User: The target is a DUF3224 domain-containing protein from Planctomycetota, or possibly one domain of it, and the binder is a 69-residue minibinder.

Target sequence: MLTLCLFCINYLAASEVQAAKVMTLEGKGTVVKEKGMERIHVSGTVKGYINGTFVWEETHAGASGAGNASERGEITITGEDGYTLILKFTGKASMQNVSGGATESATGSFSYLDGTGPWRGRLPSGTYTKAGVFKGDSVELSMTLTVESE

Starting binder: SEKERIIEEILRFLEKYKDEDPVVRDLYEFFMNFLEDFLEVASPEELRGLLEYFQREYEISLERQRARQ

Predicted structure:
Amino acid sequence: MLTLCLFCINYLAASEVQAAKVMTLEGKGTVVKEKGMERIHVSGTVKGYINGTFVWEETHAGASGAGNASERGEITITGEDGYTLILKFTGKASMQNVSGGATESATGSFSYLDGTGPWRGRLPSGTYTKAGVFKGDSVELSMTLTVESE
Amino acid sequence: SEKERIIEEILRFLEKYKDEDPVVRDLYEFFMNFLEDFLEVASPEELRGLLEYFQREYEISLERQRARQ
């Protein structure tokens, strides 16, 4: 009885920790336009699964204005513990024109590219969602990353 | 047509290296998932820009591989 209760408690605690394998990234940055592409560089803070800072570097390609787009790039996360995690990502975005700019809704996947210390044994991968607000050459991004494997 | 030739050149480049270089494999998927609307409305100049981007990414990948040796 007691041993079974301890397993149930540990299972519930582990399940709650697994459900907390989510981190939010919020930041600001710039857009540089090229032929048929946009380069996006955003930095900011990450909270949750990792607490620290991030840099999101993206190549975004699609039709002008509203419509579908394809994206790929790298995410560099520096934790408060000093360890670095580099992820690569690929996804699809939907762009909509709004007053004064555009909004973005995107989803995709990420996988481990490189890292220091304990990250080299964990190799996290998963999925992301992204919301973006574009005004001129400025962008604000909000992402949710869910680690689904490590 | 000029557009069709550039698209064929892009595919030839990507398919040549996609099984040898994981970055080119990612670029191939990026291009194959490329928006249908964009490919129909893209200018030849925009498609050449994309080809140049893919070639540069492959060159960077090769430089990274050599740096690890």
């Amino acid at each position: 009885m007691l041993t079974l209760c301890l397993f149930c408690i540990n299972y519930l605690a582990a399940s709650e920790v697994q459900a907390a394998k989510v981190m939010t990234l919020e930041g600001k940055g710039t857009v540089v336009k090229e032929k048929g592409m946009e380069r996006i560089h955003v930095s900011g803070t990450v909270k949750g699964y990792i607490n620290g800072t991030f840099v999101w570097e993206e190549t975004h390609a699609g039709a002008s204005g509203a419509g579908n787009a394809s994206e790929r790039g790298e995410i560099t996360i520096t934790g408060e513990d000093g360890y670095t995690l580099i992820l690569k990502f690929t996804g699809k975005a939907s762009m909509q024109n709004v007053s004064g700019g555009a909004t973005e809704s995107a989803t995709g996947s990420f996988s481990y590219l490189d890292g220091t210390g304990p990250w080299r044994g964990r190799l996290p991968s998963g999925t992301y969602t992204k919301a973006g607000v574009f005004k001129g050459d400025s962008v604000e991004l909000s992402m949710t990353l869910t680690v689904e494997s490590e | 047509s000029e557009k069709e030739r550039i698209i064929e050149e892009i595919l030839r480049f990507l398919e040549k290296y996609k099984d040898e270089d994981p970055v080119v494999r990612d670029l191939y998927e990026f291009f194959m998932n490329f928006l249908e609307d964009f490919l129909e409305v893209a200018s030849p100049e925009e498609l050449r820009g994309l080809l140049e981007y893919f070639q540069r990414e492959y060159e960077i990948s090769l430089e990274r591989q050599r740096a690890r040796q």

What does the site look like?

Expert: It is mostly a surface of strands, with adjoining loops, faced by the binder's second and third helices. The target's small A61, G62, A63 and S70 lie there alongside M37 and the positively charged K35, R39, R72, K88 and K92. All the structures and binding verdicts here are predicted, and none is measured.

User: What does G49N do? The binder's G49, in helix 3, only grazes the target's K35 and M37.

Expert: It is expected to reduce affinity sharply. The variant has no reliable docked position, and glycine's faint contacts do not explain why.

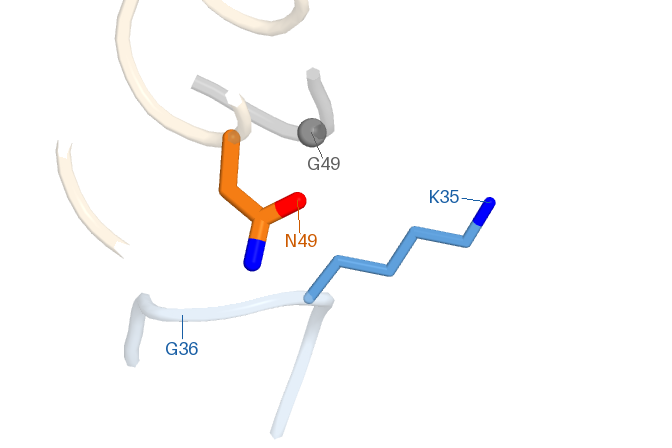
G49N near the target's K35 and G36, with the old side chain gray, the new one orange and target residues blue. The close-ups each come from a single predicted structure, whose polar contacts are dashed; the text follows the consensus of the predictions, so the two can differ.

User: And V41I, in helix 2, where valine rests on the target's A63?

Expert: The modelled interface is about as good as before. Isoleucine reaches the target's G62 as well as A63, but the extra carbon apparently adds little. The start remains the running best.

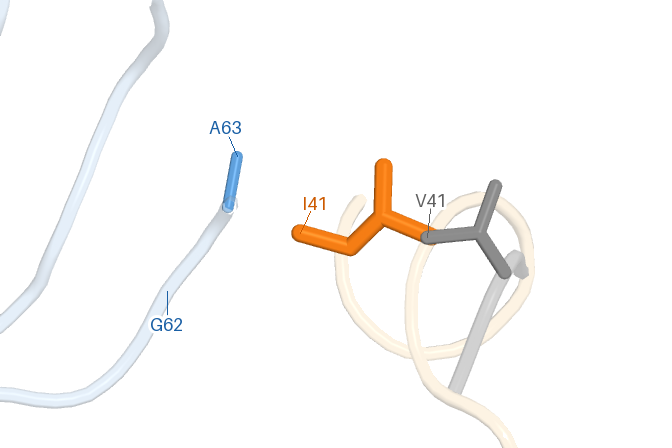
V41I beside the target's G62 and A63.

User: The binder's N33, in helix 2, lies against the target's K92. How does N33T fare?

Expert: It brings a large predicted loss, with no dependable binding mode. Threonine branches close to the backbone, which may suit this helical position less well than asparagine.

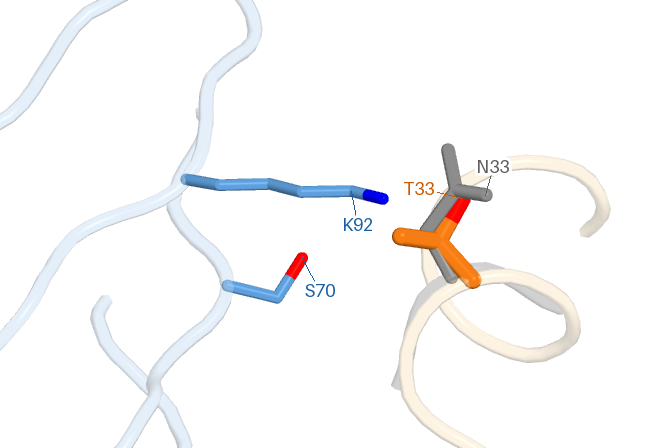
N33T laid onto the earlier design's pose, with the target's S70 and K92.

User: F34Y adds a hydroxyl to the helix 2 ring that covers the target's A61. What follows?

Expert: The modelled interface deteriorates badly, and the binder's placement becomes uncertain. A hydroxyl needs room and a hydrogen-bond partner, and this spot may offer neither.

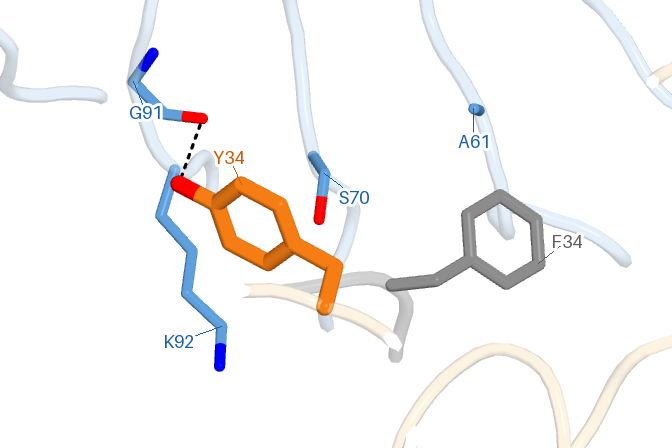
F34Y with the target's A61, S70, G91 and K92.

User: What about D26G? That helix 2 aspartate forms a salt bridge with the target's K88.

Expert: The edit is computed to be strongly unfavorable, and no convincing complex emerges. Glycine cannot pair with lysine, and its flexibility may also loosen the helix.

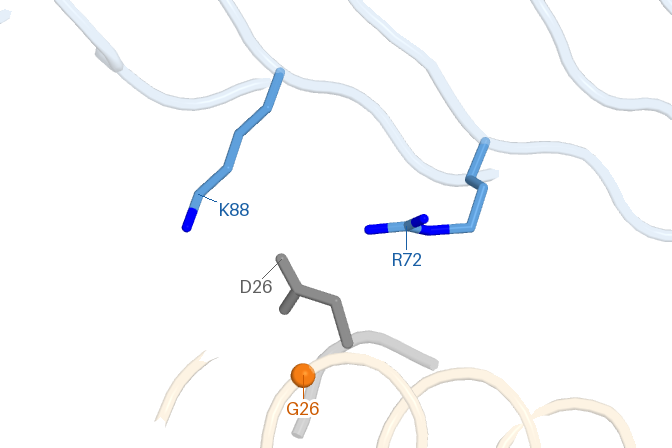
D26G with the target's R72 and K88.

User: The binder's R56, in helix 3, sits near the like charge of the target's R39. What does R56Y give?

Expert: A steep predicted loss, without a trustworthy pose. Removing a repulsion ought to help, so the contacts leave this unexplained; the ring may simply fit poorly.

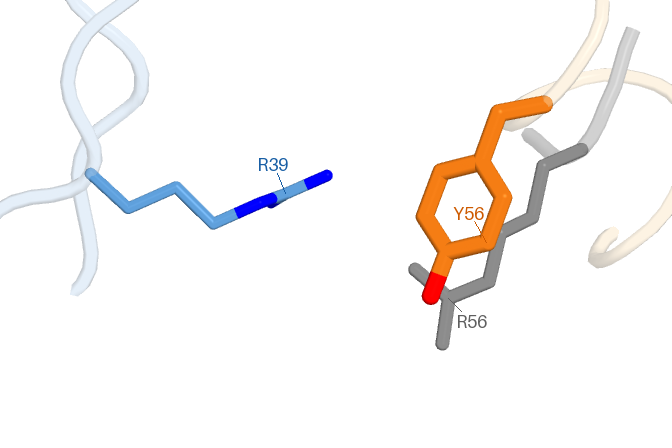
R56Y near the target's R39.

User: How about L27F, where the helix 2 leucine leans on the target's R72?

Expert: This variant is far inferior by the score and cannot be placed with confidence. A rigid ring may crowd R72, which the binder's F30, Y53 and E57 also contact.

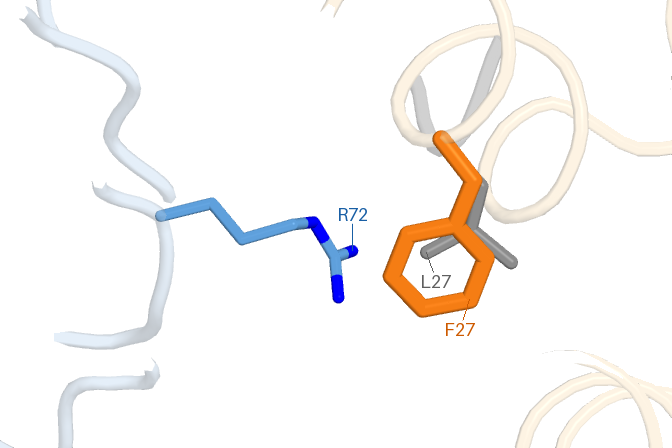
L27F laid onto the earlier design's pose, with the target's R72.

User: In helix 3, the binder's E46 touches the target's G36. What happens with E46Y?

Expert: Predicted affinity falls a long way, and the docking is unresolved. Adding bulk while removing a negative charge may be a poor trade near the target's K35.

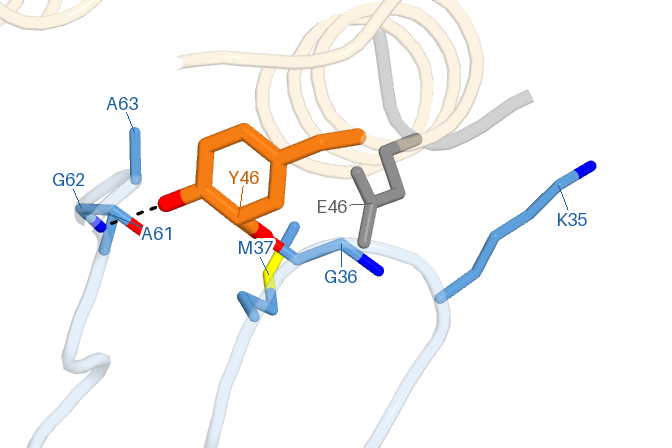
E46Y with the target's K35, G36, M37, A61, G62 and A63.

User: What if G49, which skims the target's K35 and M37, is edited as G49R?

Expert: That is computed to be highly unfavorable, with no settled pose. Arginine could repel K35, but neutral asparagine fares badly in this design too, so charge is unlikely to be the whole reason.

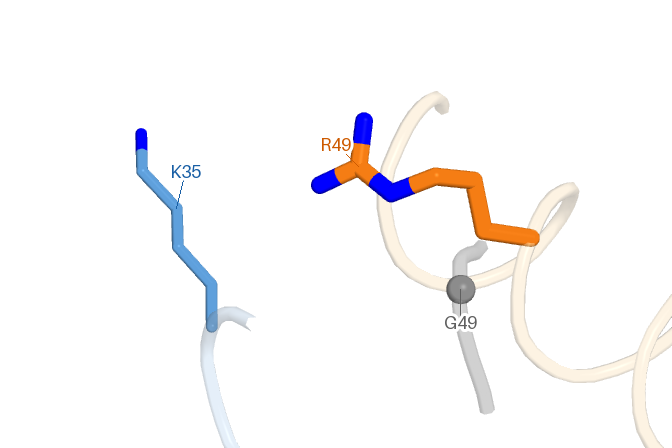
G49R near the target's K35.

User: The binder's E57, in helix 3, makes a salt bridge to the target's R72. What is the effect of E57S?

Expert: The modelled interface deteriorates severely, leaving no credible arrangement. Serine gives up the charge pair, though this variant alone cannot show that the bridge is essential.

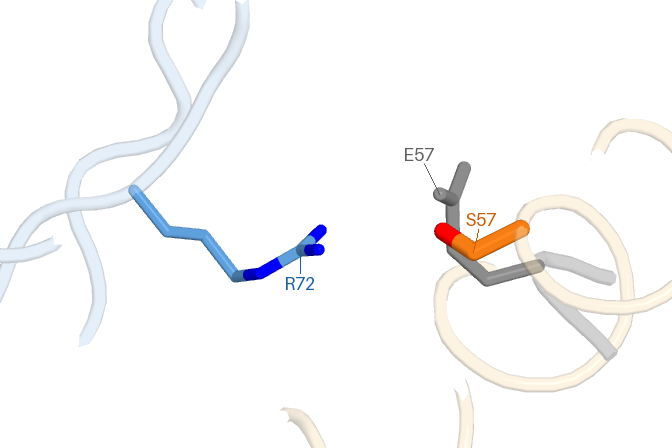
E57S near the target's R72.

User: What comes of F38N? That helix 2 phenylalanine lies over the target's G62 and A63.

Expert: It is expected to enhance affinity greatly, and becomes the running best. N38 hydrogen-bonds to the backbone of the target's N68. Elsewhere, the binder's D26 now packs against the target's K88, and its F30 against the target's T59. A small polar side chain probably suits the exposed backbone here and lets the helix settle.

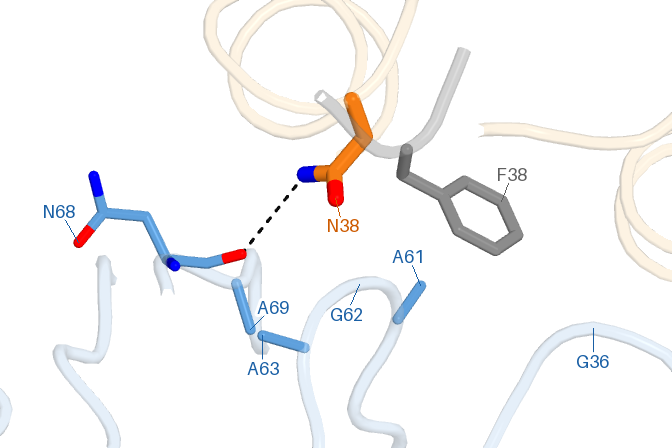
F38N with the target's G36, A61, G62, A63, N68 and A69.

User: With F38N in place, what does G49N do? The glycine still just brushes the target's K35 and M37.

Expert: The modelled interface improves, so the running best now carries both edits. N49 rests against the target's K35 and hydrogen-bonds to its backbone, while the binder's E46 loses touch with the target's G36. Given the same edit's large predicted loss in the starting design, it probably needs the fit that F38N provides.

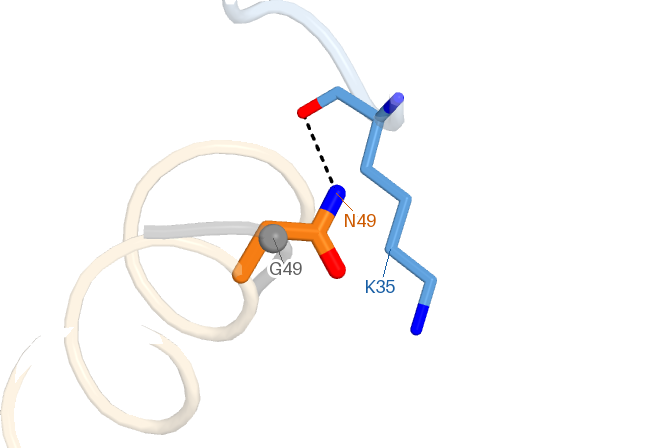
G49N beside the target's K35.

User: E57D shortens the acid that pairs with the target's R72. How does it compare?

Expert: It is inferior to the running best by the score. D57 still forms the salt bridge, so the contacts do not account for the drop. Aspartate's lower preference for helices may contribute.

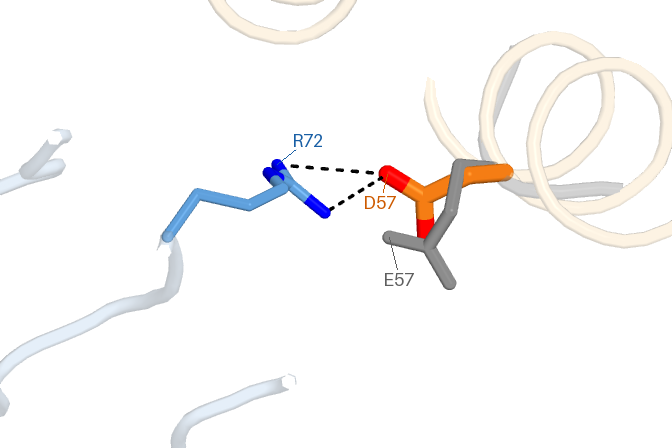
E57D beside the target's R72.

User: And N33D, at the asparagine lying against the target's K92?

Expert: A predicted loss. D33 still touches K92 but gains no salt bridge, and two packing contacts vanish: binder E29 with target T90, and binder F30 with target T59. Like threonine, aspartate may disturb how helix 2 sits.

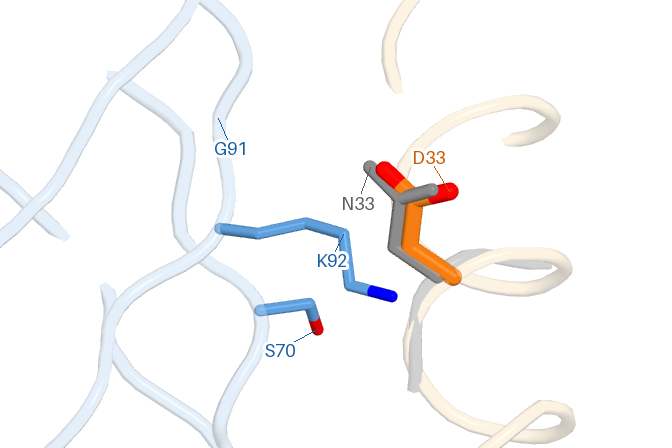
N33D with the target's S70, G91 and K92.

User: What about E57T, replacing the glutamate bridged to the target's R72?

Expert: Expected affinity is essentially unchanged, and the running best keeps E57. T57 hardly reaches R72, so the bridge appears dispensable in this design. Serine's poor showing came in the starting design, which may tolerate less disturbance.

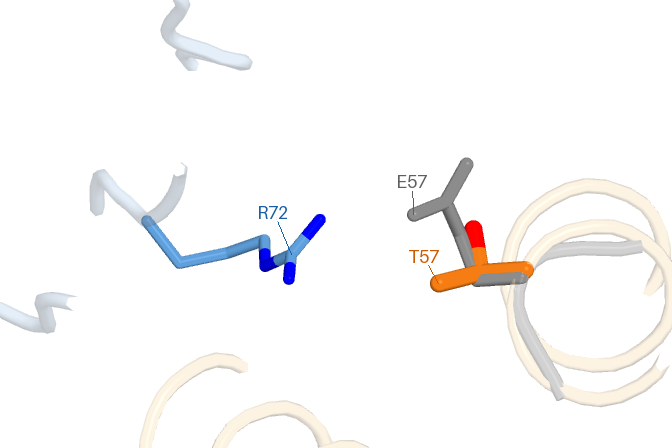
E57T near the target's R72.

User: How does D26G fare in the running best? Here the aspartate packs against the target's K88 and T90 and keeps its salt bridge to K88.

Expert: It is computed to be unfavorable, though less drastically than before. G26 merely grazes the target's R72. The binder's E29 loses a hydrogen bond to the target's T90, and its Y53 stops packing against R72. A new hydrogen bond from binder N38 to the target's A63 backbone does not make up for this. D26 probably helps anchor its end of the helix.

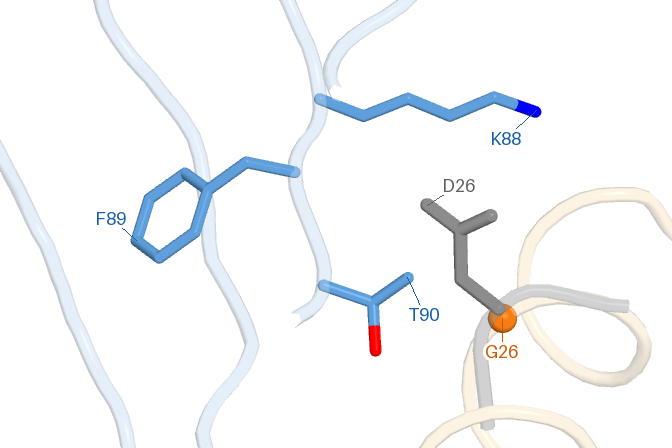
D26G with the target's K88, F89 and T90.

User: E52R reverses the charge of a helix 3 residue salt-bridged to the target's K35. What results?

Expert: There is no clear predicted gain or loss, so E52 stays. R52 has no lasting target contact, and the binder's N49 stops packing against K35. However, the binder's E45 and E46 now touch that lysine, with E46 also meeting the target's G36, which may compensate.

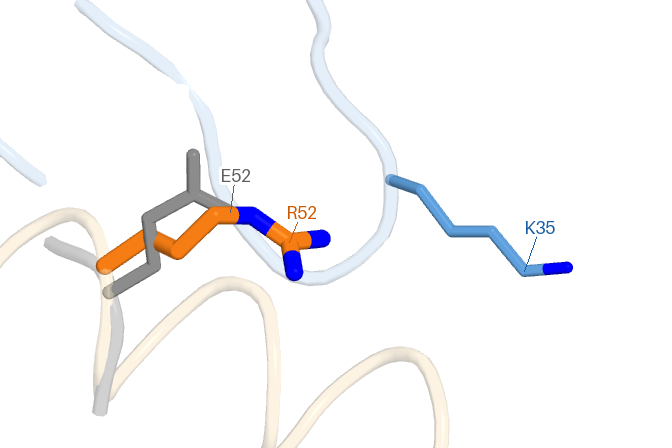
E52R near the target's K35.

User: What does N38D do? In the running best, N38 only lightly touches the target's G62, A63 and N68.

Expert: It is expected to reduce affinity substantially. D38 makes the same faint contacts, so they do not explain the result. Aspartate cannot donate a side-chain hydrogen bond and may be repelled by backbone carbonyls, although asparagine's own bond is not present in every model.

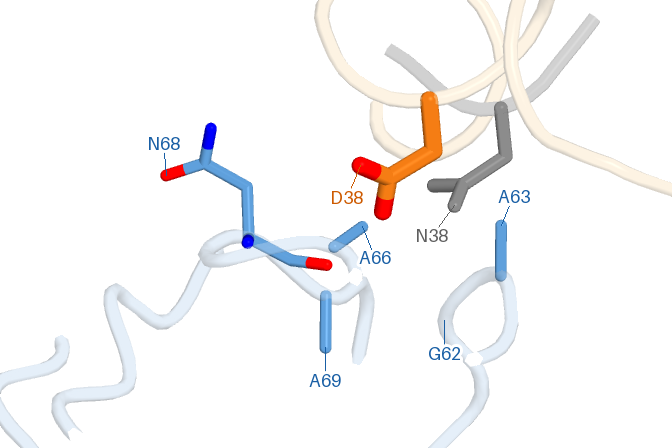
N38D with the target's G62, A63, A66, N68 and A69.

User: Which design is best overall?

Expert: The one carrying F38N and G49N. It is far superior to the start by the score, and its interface is predicted with confidence.

Final binder: SEKERIIEEILRFLEKYKDEDPVVRDLYEFFMNFLEDNLEVASPEELRNLLEYFQREYEISLERQRARQ

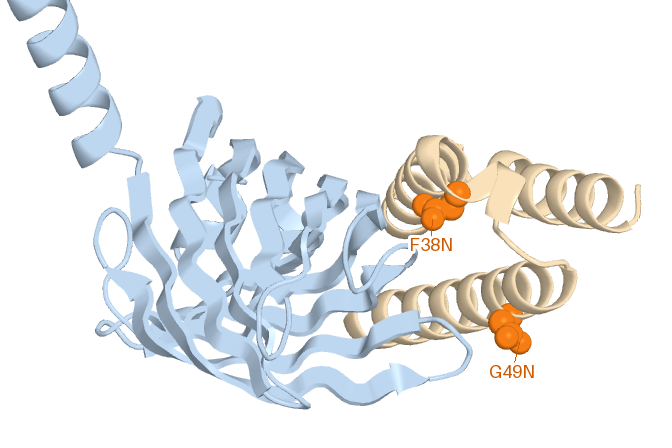
The whole final complex, target in pale blue and binder in pale orange, with side chains that differ from the start as orange spheres.

User: So what does this target want from a binder?

Expert: The predictions favor a hydrophobic and aromatic center. The binder's F30 and F34 cover the strand around the target's A61, L27 meets R72, L50 meets M37, and Y53 hydrogen-bonds to T59 and R72. Of these, only L27 and F34 are edited, and both prefer the original to a larger side chain.

Around that center, the models favor neutral amides: binder N38 by the target's G62, A63 and N68, binder N33 against K92 and, once N38 is present, binder N49 at the K35 backbone.

Among the charge pairs, binder D26 with target K88 has the clearest support, while those of E52 and E57 can each be given up in the final design at little predicted cost. Binder E36, R64 and R68 pair with target K92, E74 and D114 respectively, but are untested.

The predictions argue against phenylalanine at binder position 38, aspartate at 33, 38 or 57, and glycine at 26. In the starting design they also disfavor threonine at 33, tyrosine at 46 or 56, arginine at 49 and serine at 57, though G49N shows that such verdicts can change with the rest of the binder.